The target is the phage tail assembly chaperone protein (E, or 41 or 14) from Moraxella cuniculi DSM 21768.

Target sequence: MSKFTRDTLLKAIAKPAKPKQVTVGDQSFYIRKISVKEQSELAKLNDGKDADVFQGVANLALVGLSDEDGNQLLTTDDLDAVLQMPVEMLFGLADQINHFNGFNKTVETAEKN

Starting antibody Fv, numbered sequentially along each chain: VH: EVQLLESGGDLIQPGGSLRLSCAASGVTFNLFSMSWVRQAPGKGLEWVSIISMSGSTYYADSVKGRFTISRDNSKNTLYLQMHSLRAEDTAVYYCARNDYFGSMDVWGKGTTVTVSS VL: DIVMTQSPSFLSASVGDRVTITCRASQGIKRALAWYQQKPGKAPKLLIQAASSLQSGVPSRFSGSGSGTEFTLTISSLQPEDFATYYCQQSDKYPLTFGQGTKVEIK

The two are predicted to dock like this:
């Protein structure tokens, strides 16, 4: 077994996780794992004087939608288009992203008490 | 994996002040909004206040001007400073983490505040 | 403020029954609705978020539906451990608001 080097470690942590294909309504999407850095950026996007859950749901979709290779598909310039999605589709998509990233897990589930 | 533990509940006279703390264990504290929710004996749930990651705050009308929510991300701790306490503030106070949908997916066990002459 | 009204406030049912609780919002809240279960002496537990999304570890007999102003929590086959009070909560606008609760008793 070769030793870990700085380069081999950095290559391993830079590789995008495999995206997941999901269907919401009659449309198919790829969704992705969101990094710690991206979660921090998402928190900043959701922060505002008149914070709105609907815009927060849209921001989750913005960050979590993926191309076939696991790269982020959309940028902040696409927010208005995302906000025009049907409500059921947007919430459904955000829900899939939330579950894929494990954001809905709790201590009770992890401890199996 | 996030756990929340409230402390600071006490018996206090009307007009008094009290500070509640909520200690969070887990790396996700800094990435989510946090709420206080209270429940008076035998009553339903009442949302009290929320603070965002950057410190933006919102309050229920019943506590505006009397309660101040704050957070110290370096200590993973949420606070509720209460002033001018009234009998109707008597409740179990829960801290909770808000998810991206505004639901409260992690709750503490609560700390009891009793305001009585 | 968005007023959340649950019905019924109280319900008695037998093990195995299908139980339905409704929650009405005083204005449209899209799908920004959560359901909680609370047992005596315990903190609330999130069951469902975004109107219909089941939390990890919650039994599949629980389901949620609705959008806009009318929402439903359904327990498809009531179990003895489902004896609890259930709350809906909207998160569309501040202040966040809860319904008044529905106490479910086992006959």

All structures and binding outcomes here are computed predictions; none was measured.

Q: A variant makes light K30Y, R31K, S53T and K93G. Light Lys30 rests on target Phe54, Val87 and Phe91, and light Arg31 on target Val87, Glu88 and Phe91. Light Ser53 hydrogen-bonds to target Asp95, while light Lys93 has no steady partner. Would these changes be expected to raise or lower binding?

A: Lower it sharply, most likely. No reliable bound structure emerges. Tyrosine may crowd the hydrophobic patch around target Phe54, but the four changes cannot be separated. The starting design stays.

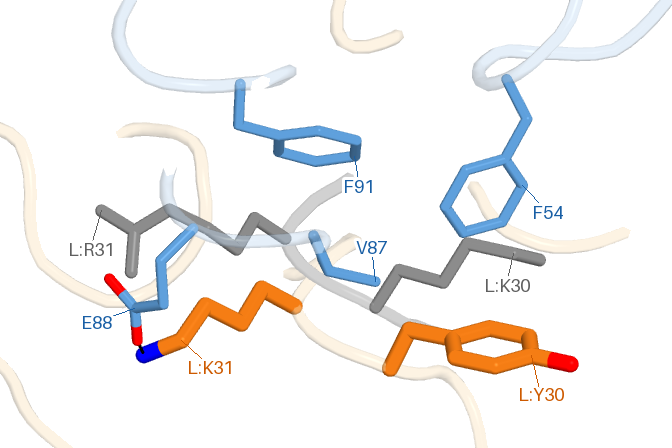
Light R31K and K30Y beside target Phe54, Val87, Glu88 and Phe91, with old side chains gray, new ones orange and target residues blue. Here and below, any dashes link polar atoms that lie close in one sampled model; the text counts only contacts that most of the models share.

Q: Heavy Tyr100, in CDR-H3, lies against target Leu42, Leu60 and Phe103. Is heavy Y100V predicted to strengthen or weaken binding?

A: Predicted to weaken it greatly. The antibody can no longer be placed with confidence, and the change is dropped. Valine is hydrophobic but probably too short to cover the surface the ring reaches.

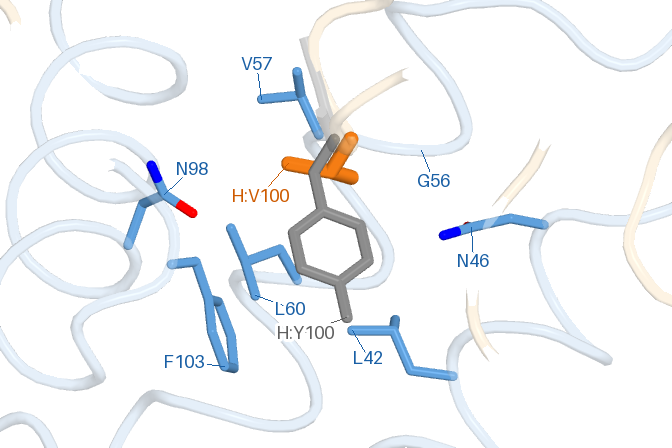
Heavy Y100V beside target Leu42, Leu60 and Phe103.

Q: Heavy Phe101 nestles among target Val57, Phe91, Ala94 and Asn98, and heavy Gly102 grazes target Val53. After heavy F101D and G102A, is the antibody expected to bind more or less avidly?

A: Far less avidly, by prediction, and with no settled pose. Burying a carboxylate in this mostly nonpolar site is the likely cost, although alanine could also strain the loop. Neither change is kept.

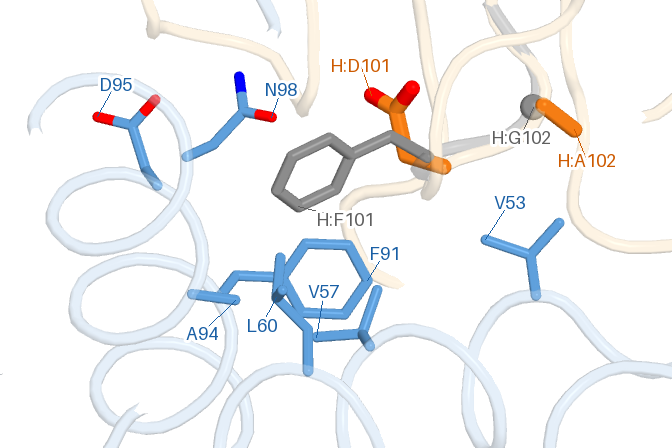
Heavy F101D and G102A, laid onto the earlier pose, near target Val53, Val57, Phe91 and Ala94.

Q: Heavy Y100S and F101Y alter both rings, the first facing target Leu42, Leu60 and Phe103, the second the site around target Val57 and Phe91. How would you characterise their impact on the bound state?

A: The modelled bound state is severely destabilised, and its geometry is uncertain. Serine probably leaves the first site empty, while tyrosine may push a hydroxyl into the second. Both original rings stay.

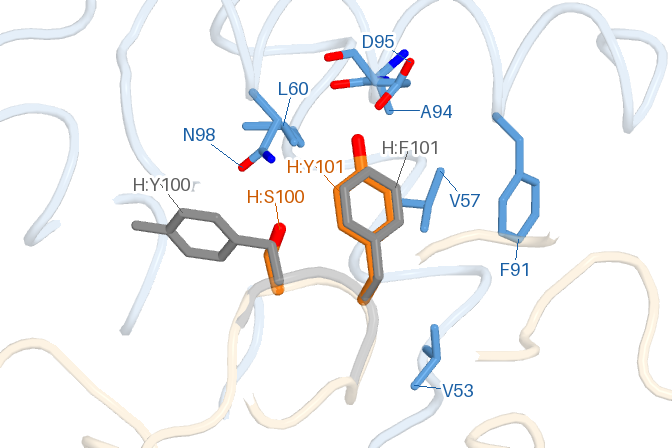
Heavy Y100S and F101Y, laid onto the earlier pose, near target Val57, Leu60 and Phe91.

Q: Light Arg31, in CDR-L1, leans on target Val87, Glu88 and Phe91. Is the variant with light R31K alone a stronger binder in the predictions?

A: No, it is predicted to bind about as well, and is not adopted. Lysine keeps those contacts and forms a salt bridge with target Glu88, while light Lys93 pairs with target Asp52. Such bridges may barely repay the cost of stripping water from the charges.

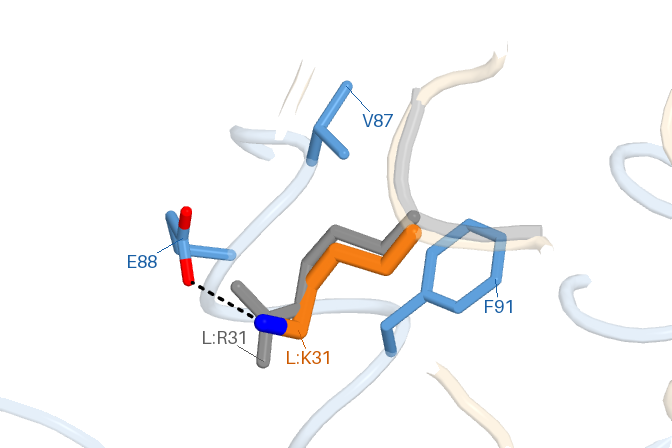
Light R31K beside target Val87, Glu88 and Phe91.

Q: Light R31W replaces the same arginine, and light S56D replaces a CDR-L2 serine that skims target Asn104 and Lys105. Would the pair be expected to raise or lower binding?

A: Lower it, most likely, so the starting design remains. Tryptophan touches the same residues as arginine, and light Asp56 hydrogen-bonds to target Asn104, but light Lys30 loses target Phe91. Removing positive charge near target Glu88 may contribute, though either change could be responsible.

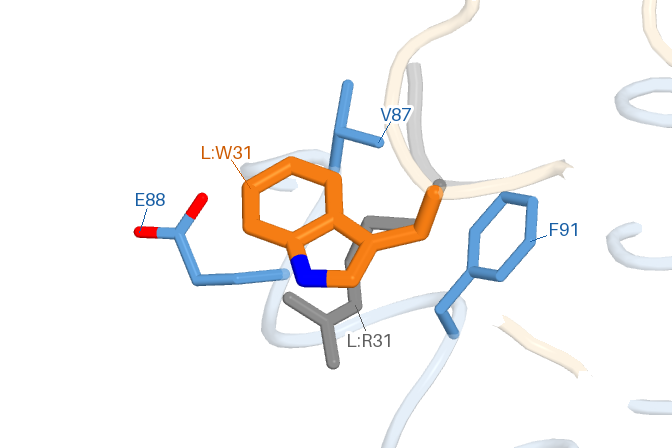
Light R31W beside target Val87, Glu88 and Phe91.

Q: Light Ala32, in CDR-L1, makes glancing contact with target Val53 and Phe91. Is light A32L predicted to strengthen or weaken binding?

A: Predicted to strengthen it, making this the best design so far. Leucine settles against target Val53, Phe54 and Phe91, probably filling hydrophobic space that alanine leaves open. That apparently outweighs the loss of packing between heavy Ser54 and target Asp47.

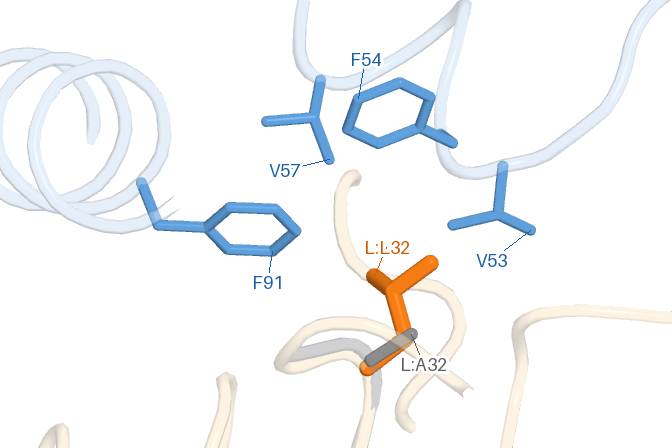
Light A32L beside target Val53, Phe54, Val57 and Phe91.

Q: Heavy Tyr100 still meets target Leu42, Leu60 and Phe103, and heavy Phe101 meets target Val57, Phe91, Ala94 and Asn98. After heavy Y100F and F101W, is the antibody expected to bind more or less avidly?

A: Much less avidly, the prediction suggests, with no dependable pose, so both are discarded. Staying aromatic is not enough: the tyrosine hydroxyl may matter, or tryptophan may be too large for its site.

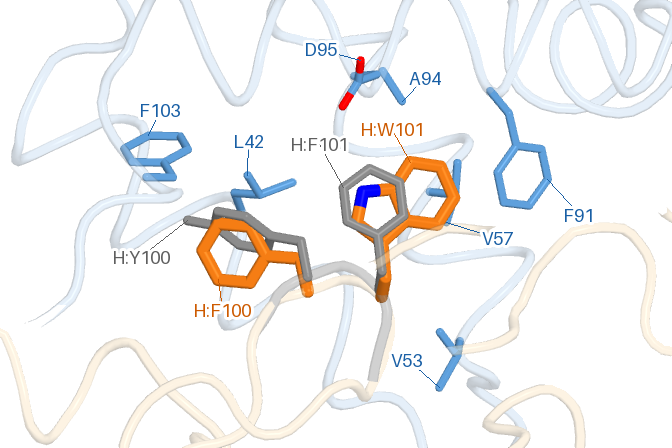
Heavy Y100F and F101W, laid onto the earlier pose, near target Leu42, Val57, Phe91 and Phe103.

Q: A variant combines heavy G55Y and Y100W with light K30G and S91F. Heavy Gly55 brushes target Asp47, and heavy Tyr100 occupies the site around target Leu60. Light Lys30 lies on target Phe54 and Phe91, and light Ser91 just reaches target Val53. What is the impact on the bound state?

A: It is predicted to be strongly destabilised, and the variant is rejected. With no trustworthy structure the cause is unclear, but three bulkier side chains could clash, and glycine removes the lysine's packing surface.

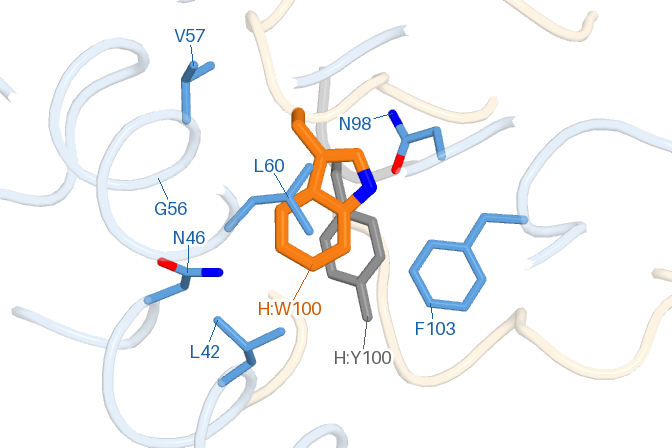
Heavy Y100W beside target Leu42, Leu60 and Phe103.

Q: Heavy S54I comes with light K30P, L32Y and S56W. Heavy Ser54 hydrogen-bonds to target Asp47, light Lys30 and Leu32 share target Phe54 and Phe91, and light Ser56 skims target Asn104, Lys105 and Thr109. Is this predicted to be a stronger binder?

A: No, a far weaker one is predicted, with no convincing placement, and nothing is kept. Proline may distort CDR-L1, tyrosine may overfill leucine's space, and isoleucine cannot make serine's side-chain hydrogen bond.

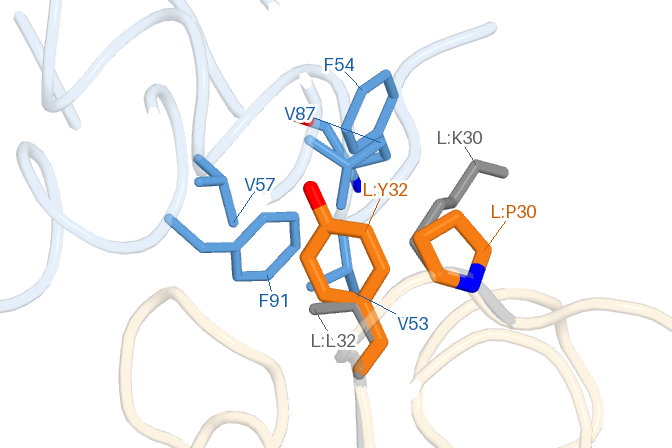
Light L32Y and K30P, laid onto the earlier pose, near target Val53, Phe54 and Phe91.

Q: Heavy F32Y, S52R and S54A come with light R31K. Heavy Phe32 has no steady partner, heavy Ser52 and Ser54 in CDR-H2 hydrogen-bond to target Asp47, and light Arg31 touches target Val87 and Phe91. Would these changes be expected to raise or lower binding?

A: Raise it, most likely, and all four are carried forward. Heavy Arg52 forms a salt bridge with target Asp47 and hydrogen-bonds to the backbone of target Asn46. Heavy Ala54 keeps a backbone bond to that aspartate and packs against it, while heavy Gly55 and Ser56 add bonds to it. Heavy Tyr32 finds no steady contact. Light Lys31 and Lys93 again pair with target Glu88 and Asp52. Since light R31K alone was neutral earlier, CDR-H2 is a plausible but unproven source of the gain.

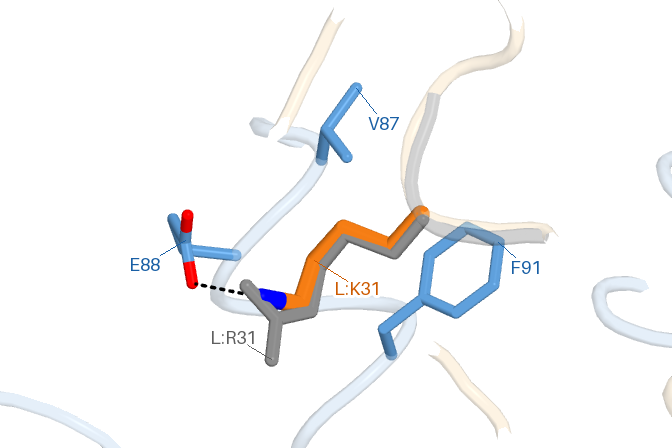
Light R31K beside target Val87, Glu88 and Phe91.

Q: Heavy Arg52 holds target Asn46 and Asp47, and light Ser53 hydrogen-bonds to target Asp95. Are heavy R52Y and light S53I predicted to strengthen or weaken binding?

A: Predicted to weaken it drastically, leaving the pose unresolved. Each change takes a polar partner from a target aspartate, which may explain the loss. Neither is retained.

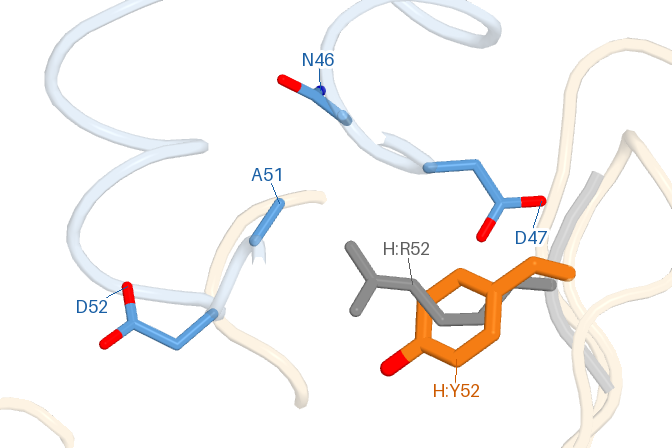
Heavy R52Y, laid onto the earlier pose, near target Asn46 and Asp47.

Q: Light Gln49, in the framework, now grazes target Asn98 and Asn104, and light Leu96, in CDR-L3, has no steady contact. After light Q49L and L96F, is the antibody expected to bind more or less avidly?

A: More avidly, by prediction, and this becomes the best design so far. Light Phe96 reaches target Val53, while light Leu49 remains marginal. Heavy Tyr32 now hydrogen-bonds to the backbone of target Phe103, and heavy Asp99 and Asp105 to target Asn104. Extra hydrophobic burial and a small resettling of the interface may both help; neither change is tested alone.

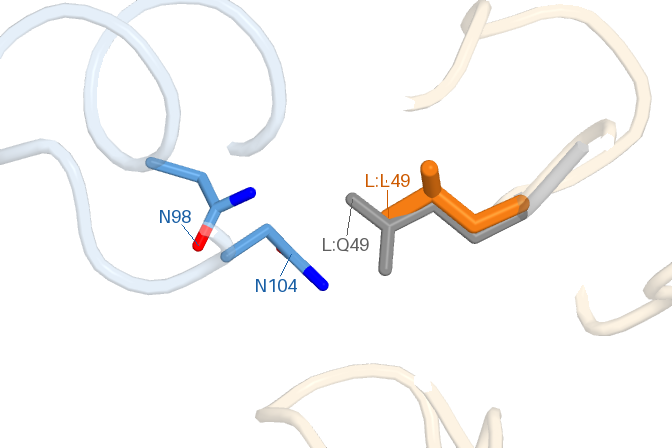
Light Q49L beside target Asn98 and Asn104.

Q: Heavy Tyr58, in CDR-H2, lightly touches target Ala51. How would you characterise the impact of heavy Y58H on the bound state?

A: The modelled bound state is about as stable as before, and tyrosine stays. Histidine makes no lasting contact, suggesting that this peripheral touch contributes little.

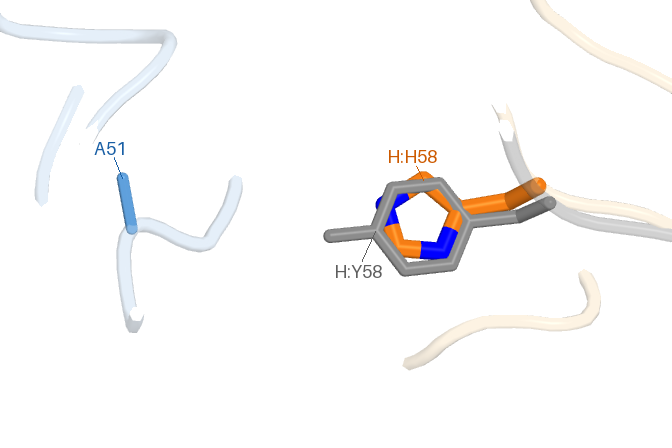
Heavy Y58H beside target Ala51.

Q: Heavy G55S comes with light K31E, L49W and S53H. The backbone of heavy Gly55 bonds to target Asp47, light Lys31 pairs with target Glu88, light Leu49 grazes target Asn98 and Asn104, and light Ser53 bonds to target Asp95. Is this predicted to be a stronger binder?

A: No, it is predicted to be much weaker, and is set aside. Light Glu31 faces the like charge of target Glu88 and loses target Phe91. Light His53 gives up the bond to target Asp95, against which light Trp49 now rests. Heavy Ser55 keeps the backbone bond, but heavy Val2 and Asp99 release target Thr106 and Asn104. Repulsion and lost hydrogen bonds probably outweigh new contacts, such as light Ser56 with target Glu108.

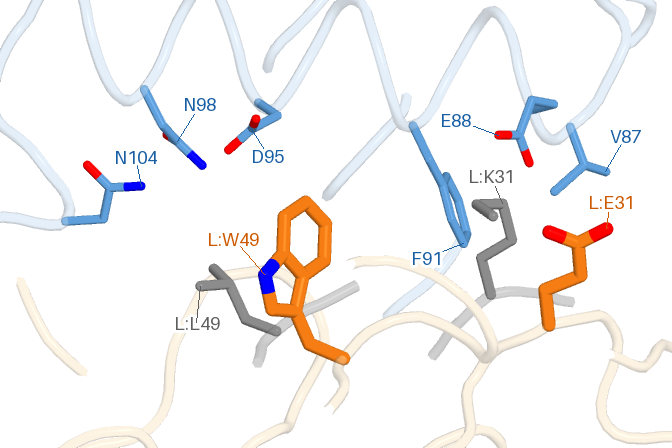
Light K31E and L49W near target Val87, Glu88, Phe91 and Asp95.

The best design overall carries heavy F32Y, S52R and S54A with light R31K, A32L, Q49L and L96F, and is predicted to bind far better than the start.

Final sequence: VH: EVQLLESGGDLIQPGGSLRLSCAASGVTFNLYSMSWVRQAPGKGLEWVSIIRMAGSTYYADSVKGRFTISRDNSKNTLYLQMHSLRAEDTAVYYCARNDYFGSMDVWGKGTTVTVSS VL: DIVMTQSPSFLSASVGDRVTITCRASQGIKKLLAWYQQKPGKAPKLLILAASSLQSGVPSRFSGSGSGTEFTLTISSLQPEDFATYYCQQSDKYPFTFGQGTKVEIK

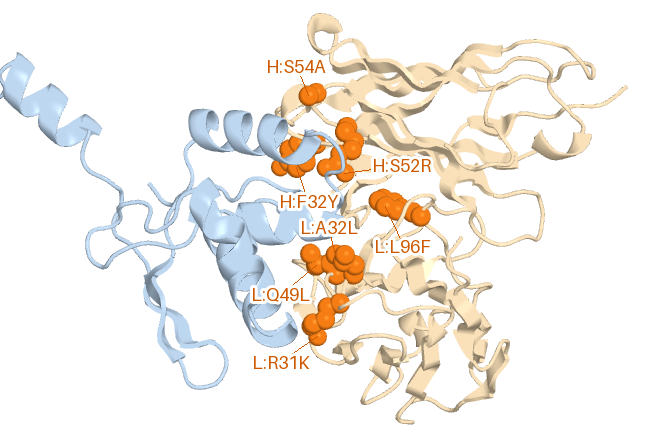
The final complex, with the target pale blue, the binder pale orange and side chains that differ from the start as orange spheres.

The predictions favor a hydrophobic core with heavy Tyr100 against target Leu42, Leu60 and Phe103, and heavy Phe101 against target Val57, Phe91 and Ala94. Leucine at light 32, the only gain traced to a single change, extends that core over target Val53 and Phe54, flanked by light Lys30 and Phe96. Around it, they favor polar partners: heavy Arg52 and its loop for target Asn46 and Asp47, light Ser53 for target Asp95, heavy Asp99 and Asp105 for target Asn104, and lysine or arginine at light 31 near target Glu88. They argue against replacing either CDR-H3 ring, removing the partners of the target's aspartates, putting negative charge at light 31, or adding several bulky residues at once, although most of those warnings rest on combined changes.